# Side-chain swaps in a minibinder against an archaeal HhH-GPD protein

The target, an HhH-GPD domain-containing protein from Archaea: MVEKYNGDLNKILNLPYDEAKGKLTTIKGIGPKTADVLLMAIKGEQVLPIDVHIFRIMRRLGIANEKDNYETLRAKLESEIPPAQRTKTHLILIEFGRQICREQNPKCEECPIKGYCKVRRDDMQTLSTFTSSHRL

The starting minibinder, 67 residues long: PPPLSPGERVRRAVRVLRENGRLAEAASRVFAASRTPAERGRELLPELDPDDEEEVRRVIRELDRLH

Predicted complex (target, then binder):
């Protein structure tokens, strides 16, 4: 087996995060989310990758807005979540999005964080004076 | 009372979710299930040439299945 593959990839993964991510994203089919997942899973990088579930949750909480992209939302969450907690938080947010804050038919009655949900709180206050379903 | 800042709302919401035993257990099961394919990926990652397009695609497919 040719060891150059092992050495080349290990050299990339041992680089500082920004450099490793930059080199990984030059690989066809690897974008910034995939690179972050790779670095988190294989090297234990303390990054919080943003998937579609997390994006949806953060939009519903009022944290993500229409100007956010992958990198800006990741930076927002990382500024609030200590490095040591990021991997566990990533996994928990994904499960929360799969099981409770689903894209369709979210289980808001079972939602442990409904008190922090901007859509729910603002809808209750706004809708009492209007019957509009316009965004909050 | 004044509304929480977006940052404080995130911190408190995440804390509640992290302390939810059912979500924590479910996340642990997902992590454990992903380790077997990830262990295969780690065995193959040392051999991965970033310029080997077929092998890169294979690794991506395995990671996409997990995440």
């Amino acid at each position: 087996m040719v060891e150059k593959y092992n050495g080349d990839l290990n050299k990339i993964l041992n680089l500082p995060y920004d450099e490793a991510k930059g080199k990984l994203t030059t690989i066809k089919g690897i974008g910034p989310k995939t690179a972050d997942v790779l670095l988190m899973a294989i090297k234990g990088e303390q990054v919080l990758p943003i998937d579609v579930h997390i994006f949806r949750i953060m939009r519903r909480l009022g944290i993500a807005n229409e100007k956010d992209n992958y990198e800006t939302l990741r930076a927002k969450l990382e500024s609030e979540i200590p490095p040591a907690q990021r991997t566990k938080t990533h996994l928990i947010l994904i499960e929360f999005g799969r099981q409770i804050c689903r894209e369709q038919n979210p289980k808001c009655e079972e939602c442990p964080i409904k008190g922090y949900c901007k859509v729910r709180r603002d809808d209750m206050q706004t809708l009492s004076t209007f019957t509009s379903s316009h965004r909050l | 009372p004044p509304p929480l800042s977006p940052g404080e709302r995130v911190r408190r919401a995440v804390r509640v979710l992290r302390e939810n035993g059912r979500l924590a257990e479910a996340a642990s099961r997902v992590f454990a299930a992903s380790r077997t394919p990830a262990e295969r990926g780690r065995e193959l990652l040392p051999e991965l040439d970033p310029d080997d397009e077929e092998e890169v695609r294979r690794v991506i497919r395995e990671l996409d299945r997990l995440h």

The site was largely helical. Binder helix 1 lay across target I63, L77, E80, F96, I113 and Y116, helix 2 met target L91, I92 and E95, and helix 3 reached target V37 and L38. All structures and binding changes here were computed, not measured. Each step altered the incumbent, the best design so far, and was compared with it. Swaps always name binder residues.

## Step 1: L17→A

Binder L17, in helix 1, lay against target F96 and I113. Predicted binding after the swap: sharply reduced. The variant could not be placed reliably, but alanine probably left this hydrophobic patch uncovered. The starting design remained the incumbent.

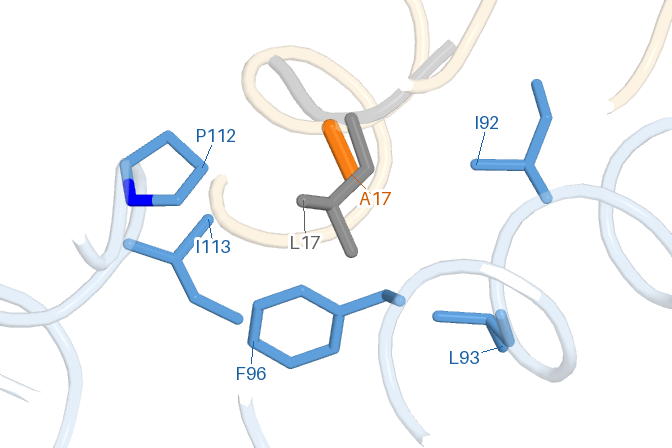
L17→A near target F96 and I113, with the old side chain gray, the new one orange and target residues blue. These views use one predicted model apiece and draw its polar contacts as dashes; a bond that most other predictions lack is treated as absent in the text.

## Step 2: V16→D and D49→W

Binder V16 touched target P112 and I113, while loop residue D49 had no regular partner. The pair left predicted binding essentially unchanged and was not kept. In a shifted pose, D16 hydrogen-bonded to target Y116 and W49 met target L9, which binder L48 released. Gains and losses may have cancelled.

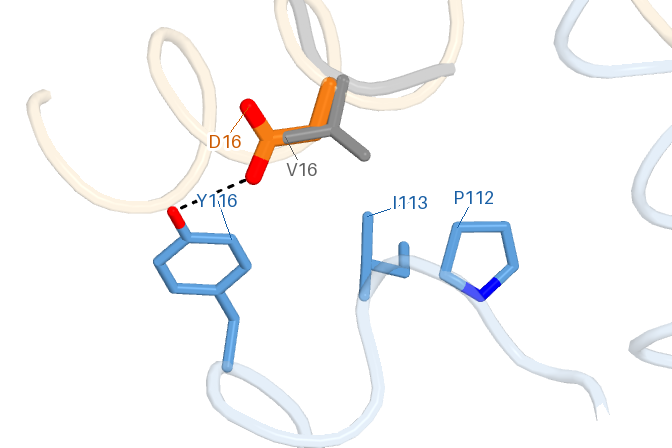
V16→D beside target P112, I113 and Y116.

## Step 3: V10→R and R11→Y

In helix 1, V10 touched target I63, L77 and E80, and R11 formed a salt bridge with that glutamate. I'd call the pair a predicted loser for binding, and it was dropped. The binder docked differently: Y11 took over the valine's partners, while R10 moved to target G62, I63 and the backbone of L61. Arginine may have suited the largely nonpolar hollow poorly, though losing the salt bridge could also have mattered.

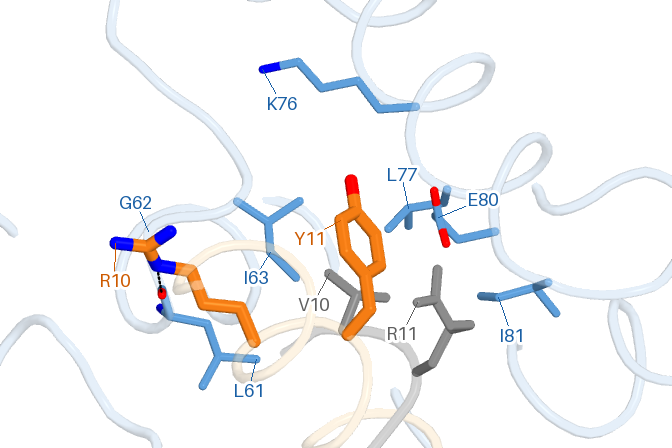
V10→R and R11→Y near target L61, I63, L77 and E80.

## Step 4: G7→L and I60→V

Binder G7 grazed target E80, and I60, in helix 3, rested on target G29 and I30. The predicted effect on binding was detrimental, so the incumbent stayed. L7 reached target K76 and E80, but the binder shifted, R11 stopped nestling against that glutamate, and V60 lost its hold. Either crowding at position 7 or shortening at 60 could have been responsible.

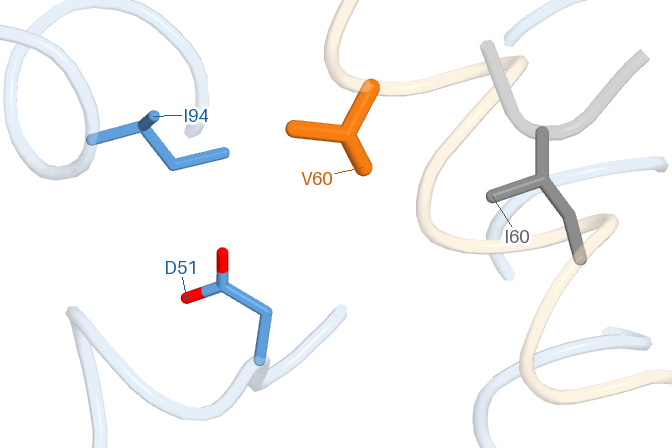
I60→V near target D51 and I94, with the old binder laid onto the new pose.

## Step 5: L17→E and N20→V

Binder L17 covered target F96 and I113, and loop residue N20 brushed target P112. Predicted binding after these swaps: greatly reduced. No trustworthy pose emerged, and both were discarded. Burying a carboxylate against hydrophobic residues is costly, making E17 the likelier cause, although it was not tested alone.

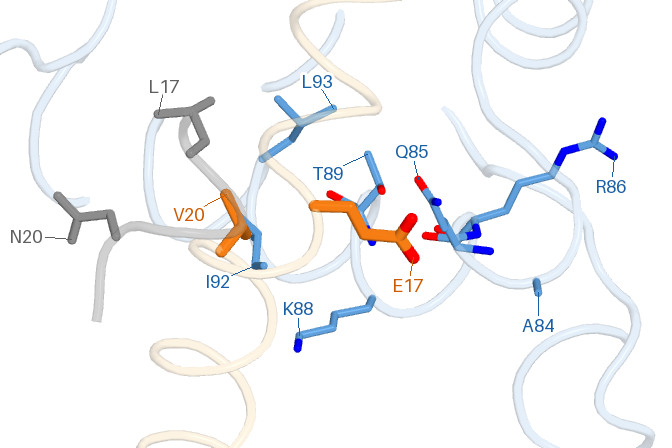
L17→E and N20→V near target Q85, T89 and I92, with the variant laid onto the earlier design's pose.

## Step 6: L4→I and R11→K

Binder L4, in the leading loop, leaned on target Y116, and R11 paired with target E80. These swaps left modelled binding about the same and were not adopted. The binder shifted, with both positions keeping their partners, though K11 made no salt bridge. That ion pair was perhaps dispensable.

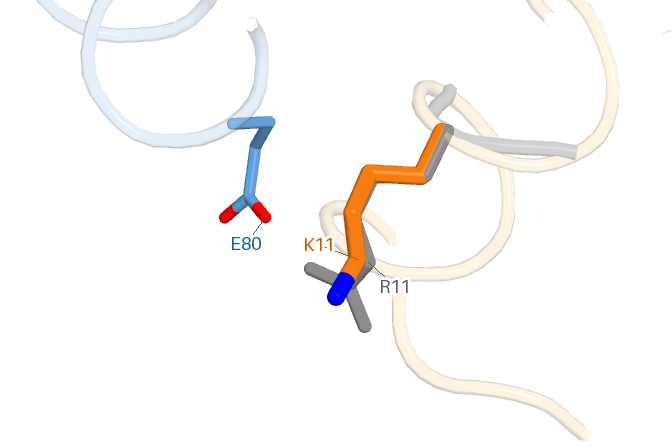
R11→K beside target E80.

## Step 7: L17→F

Here an aromatic ring replaced the leucine facing target F96 and I113. I'd call it a heavy loser for predicted binding, and the leucine stayed. There was no dependable pose to inspect. Since phenylalanine is also hydrophobic, this spot probably demanded a particular size and shape.

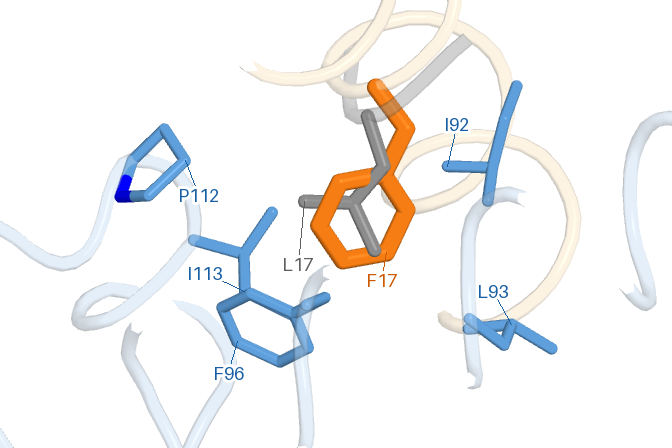
L17→F among target I92, L93, F96 and I113.

## Step 8: V10→L and V30→R

Binder V10 sat against target I63, L77 and E80, while V30, in helix 2, only skimmed target E95. The predicted effect on binding was favorable, and this variant became the incumbent.

L10 kept the valine's partners and added target M58, suggesting a better-filled hollow. R30 lay along target L91 and formed a salt bridge with E95, despite the nearby positive charge of target R98. Elsewhere, binder L48, P50 and E53 lost contacts. Both swaps made chemical sense, but neither can be credited alone.

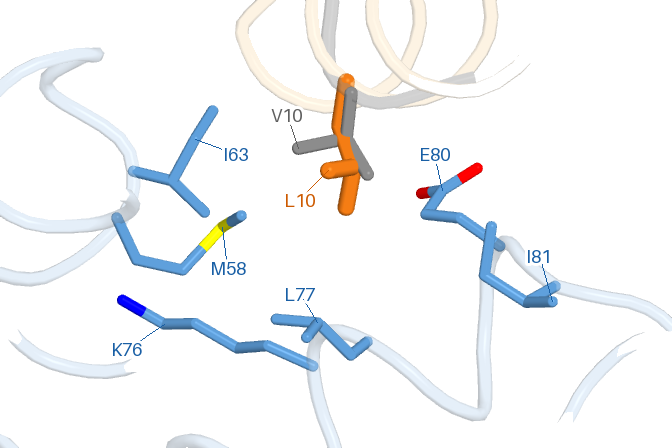
V10→L among target M58, I63, L77 and E80.

## Step 9: L23→R and R35→Y

In helix 2, L23 touched target E95 and F96, while R35 had no lasting contact. Predicted binding after the pair: much reduced, so it was rejected. Neither new side chain engaged the target. The binder moved, and its A26, A27 and R30 lost interactions with target L91 or E95. Removing the leucine may have unseated this stretch of helix.

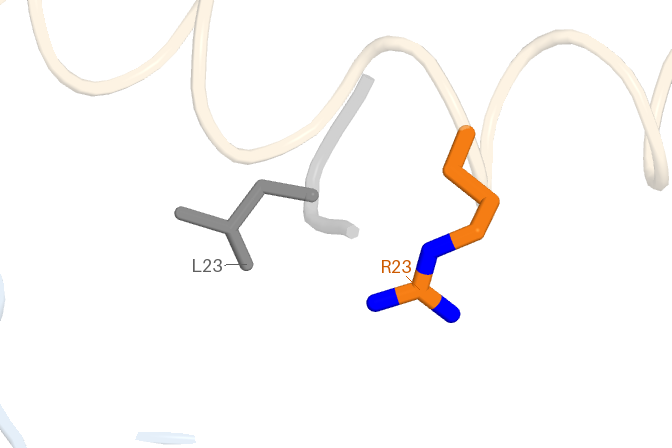
L23→R, with the old binder laid onto the new pose and no target residue close enough to draw.

## Step 10: A13→V and L23→M

Binder A13 faced target I113 and Y116, and L23 faced target E95 and F96. The swaps weakened predicted binding and were not kept. Both retained their partners, with V13 adding target L61 and M23 adding target I100, but binder R9 lost a hydrogen bond to the backbone of target Y116. Extra bulk may have disturbed an already close fit.

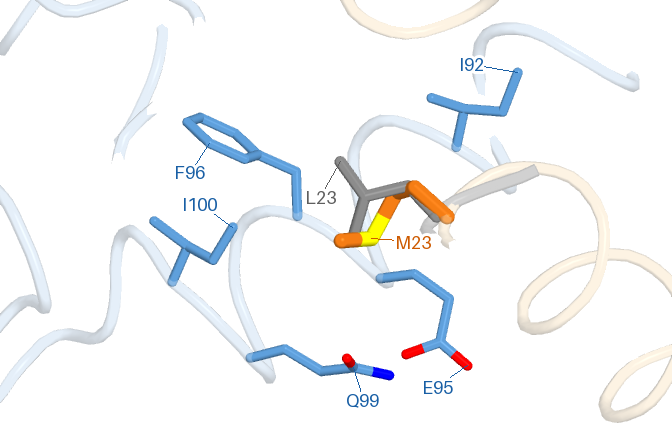
L23→M near target E95, F96 and I100.

## Step 11: L17→F

The swap at the leucine facing target F96 and I113 recurred, now alongside L10 and R30. I'd again call it a major predicted loser, and the incumbent stood. This time a pose was available: F17 touched target I92 and L93 as well as the original pair. However, the binder shifted, separating its A13, R18 and A26 from target Y116, I92 and E95, respectively. The ring apparently gained contacts at its neighbors' expense.

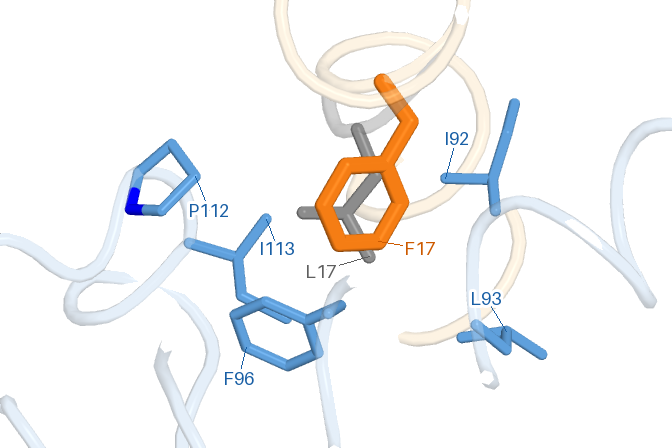
L17→F beside target I92, L93, F96 and I113.

## Step 12: E53→Q

Binder E53, in helix 3, had lost its original salt bridge to target K28 and now lacked a partner. The modelled effect on binding was detrimental, and the glutamate stayed. Q53 was equally unengaged, while the binder moved and its L66 met target N6. These contacts did not explain the decline.

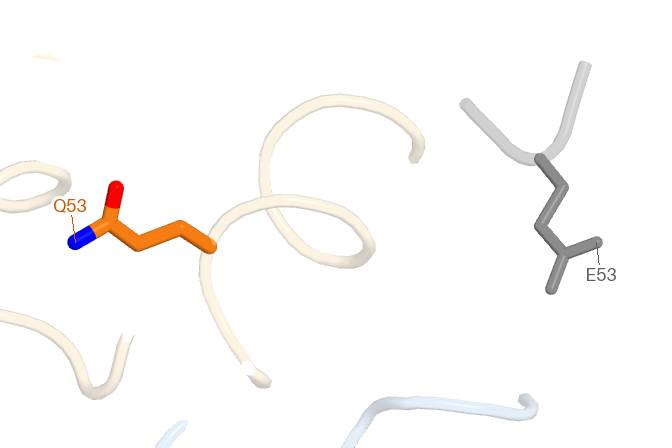
E53→Q, with the old binder laid onto the new pose and no target residue within drawing range.

## Step 13: L4→I and L45→T

Binder L4 rested on target Y116, while L45, in helix 2, lightly touched target L9, N10, L13 and I42. Predicted binding after the swaps: about unchanged, and neither was carried forward. I4 kept the tyrosine contact, and T45 grazed only target I42. The leucine's glancing contacts probably contributed little.

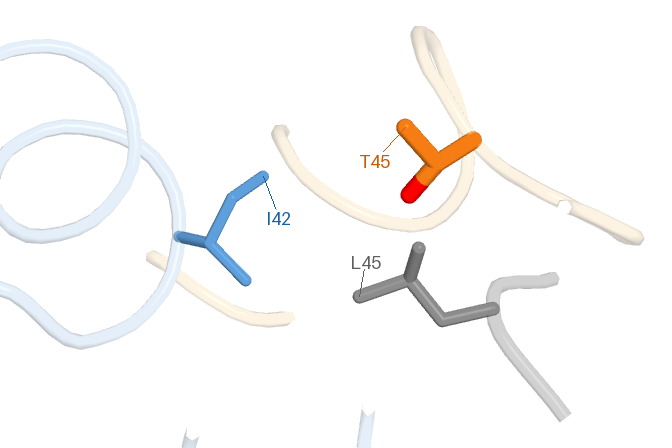
L45→T near target I42, with the old binder laid onto the new pose.

## Step 14: F31→Q

Binder F31, in helix 2, lay against target T87 and L91. This swap strengthened predicted binding and gave a new incumbent. Q31 kept only the leucine contact, but binder R22 gained a hydrogen bond to target Q99, R30 reached target I94, and L45 met target L9. The slimmer, polar side chain may have let the helix settle better.

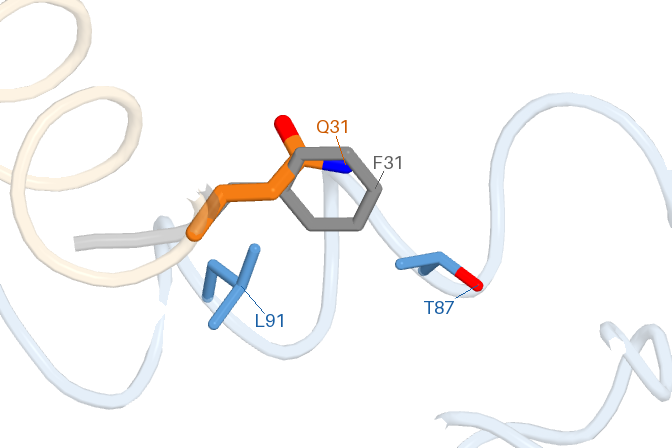
F31→Q beside target T87 and L91.

## Step 15: A26→R and R30→I

Binder A26 touched target E95, while R30 formed a salt bridge with it and lay along target L91 and I94. I'd call the pair a loser for predicted binding, and it was dropped. Both new residues touched the glutamate without forming a salt bridge, and binder R22 lost its bond to target Q99. The charge seemed better placed at position 30, although crowding at 26 could also have contributed.

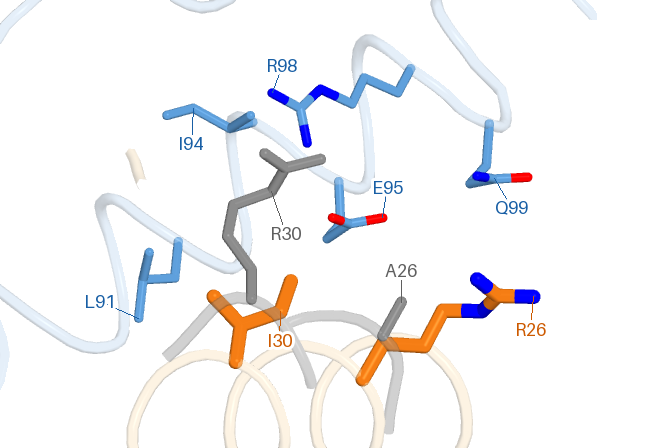
A26→R and R30→I near target L91, I94, E95 and R98.

## Step 16: P2→S and E39→A

Neither P2, in the leading loop, nor E39, in helix 2, had a consistent target partner. The predicted effect on binding was favorable, and the variant became the incumbent. The new residues also stayed clear of the target, while binder L48 regained target L9 and binder R9 approached the like-charged target K118. The benefit was presumably indirect, and the contacts left it unexplained.

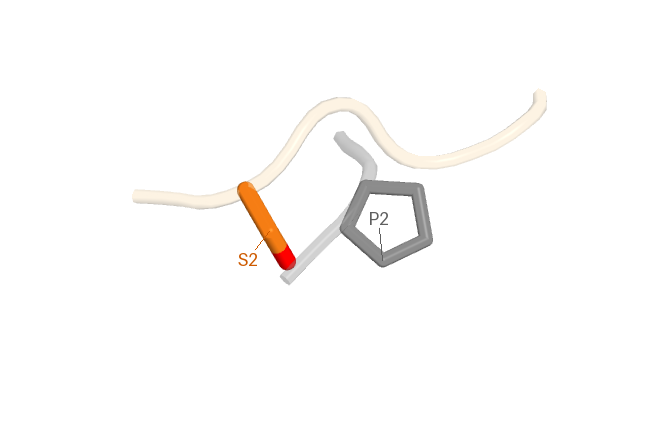
P2→S, with the old binder laid onto the new pose and no target residue near enough to show.

## Step 17: A13→S and A24→V

Binder A13 sat against target I113 and Y116, and A24, in helix 2, brushed target K88 and I92. Predicted binding after the swaps: steeply reduced, so both alanines stayed. S13 lost the tyrosine, and V24 only grazed the isoleucine. As the binder shifted, its A27 and R30 lost hydrophobic contacts, although its D49 gained a salt bridge to target R98. A hydroxyl at a snug nonpolar spot, or added bulk at 24, may have displaced the helices.

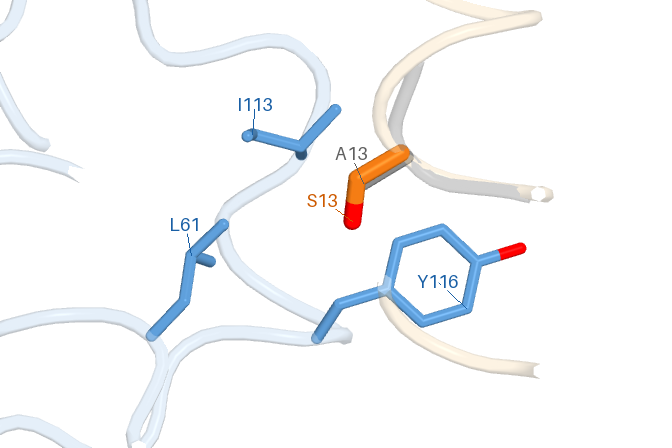
A13→S near target L61, I113 and Y116.

## Step 18: P1→L and D51→A

Binder loop residues P1 and D51 had no persistent target contacts. The pair weakened predicted binding and was not kept. L1 stayed free and A51 just reached target R98. The binder moved, and its R18 lost hydrogen bonds to target T89 and the backbone of Q85. That loss may have mattered, but how the swaps caused it was unclear.

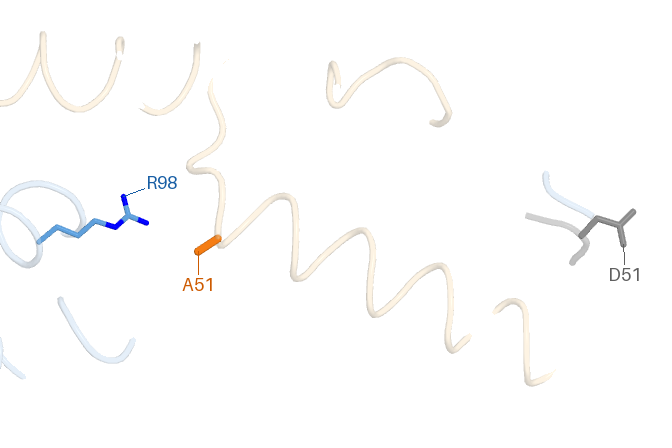
D51→A near target R98, with the old binder laid onto the new pose.

## The resulting design

The best design came from step 16 and carried P2→S, V10→L, V30→R, F31→Q and E39→A. Its predicted binding was far better than the starting design's, and its interface was modelled with confidence.

Its sequence: PSPLSPGERLRRAVRVLRENGRLAEAASRRQAASRTPAARGRELLPELDPDDEEEVRRVIRELDRLH

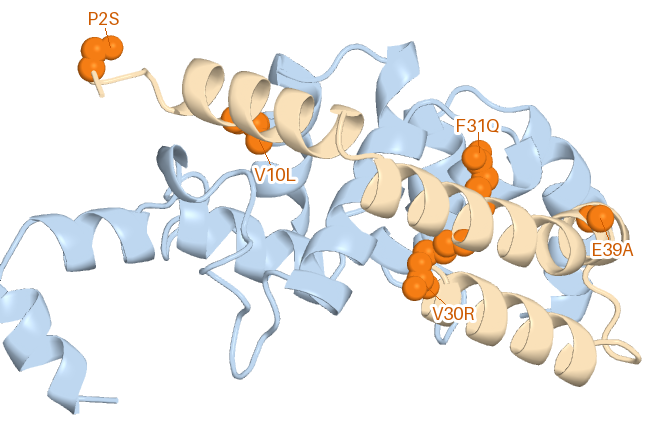
The final complex, with the target pale blue, the binder pale orange and side chains that differ from the start as orange spheres.

## What this target wants

The predictions favored a closely fitted hydrophobic face on binder helix 1. The clearest requirement was leucine at 17, against target F96 and I113, where smaller, aromatic and charged replacements all fared far worse. Evidence from paired swaps also supported leucine at 10, reaching target M58, I63 and L77, and alanine at 13, against target I113 and Y116.

On helix 2, the predictions favored leucine at 23 beside target F96 and arginine at 30 paired with target E95, again on paired evidence. Glutamine outperformed phenylalanine at 31, next to target L91. Binder positions 4, 11 and 45 appeared more tolerant.

The changes to avoid, by these predictions, were charge at binder positions 10, 17 and 23, and extra bulk at 13, 17, 24 and 26, though only position 17 was tested alone. Added contacts did not reliably improve modelled binding, particularly when neighboring residues lost theirs.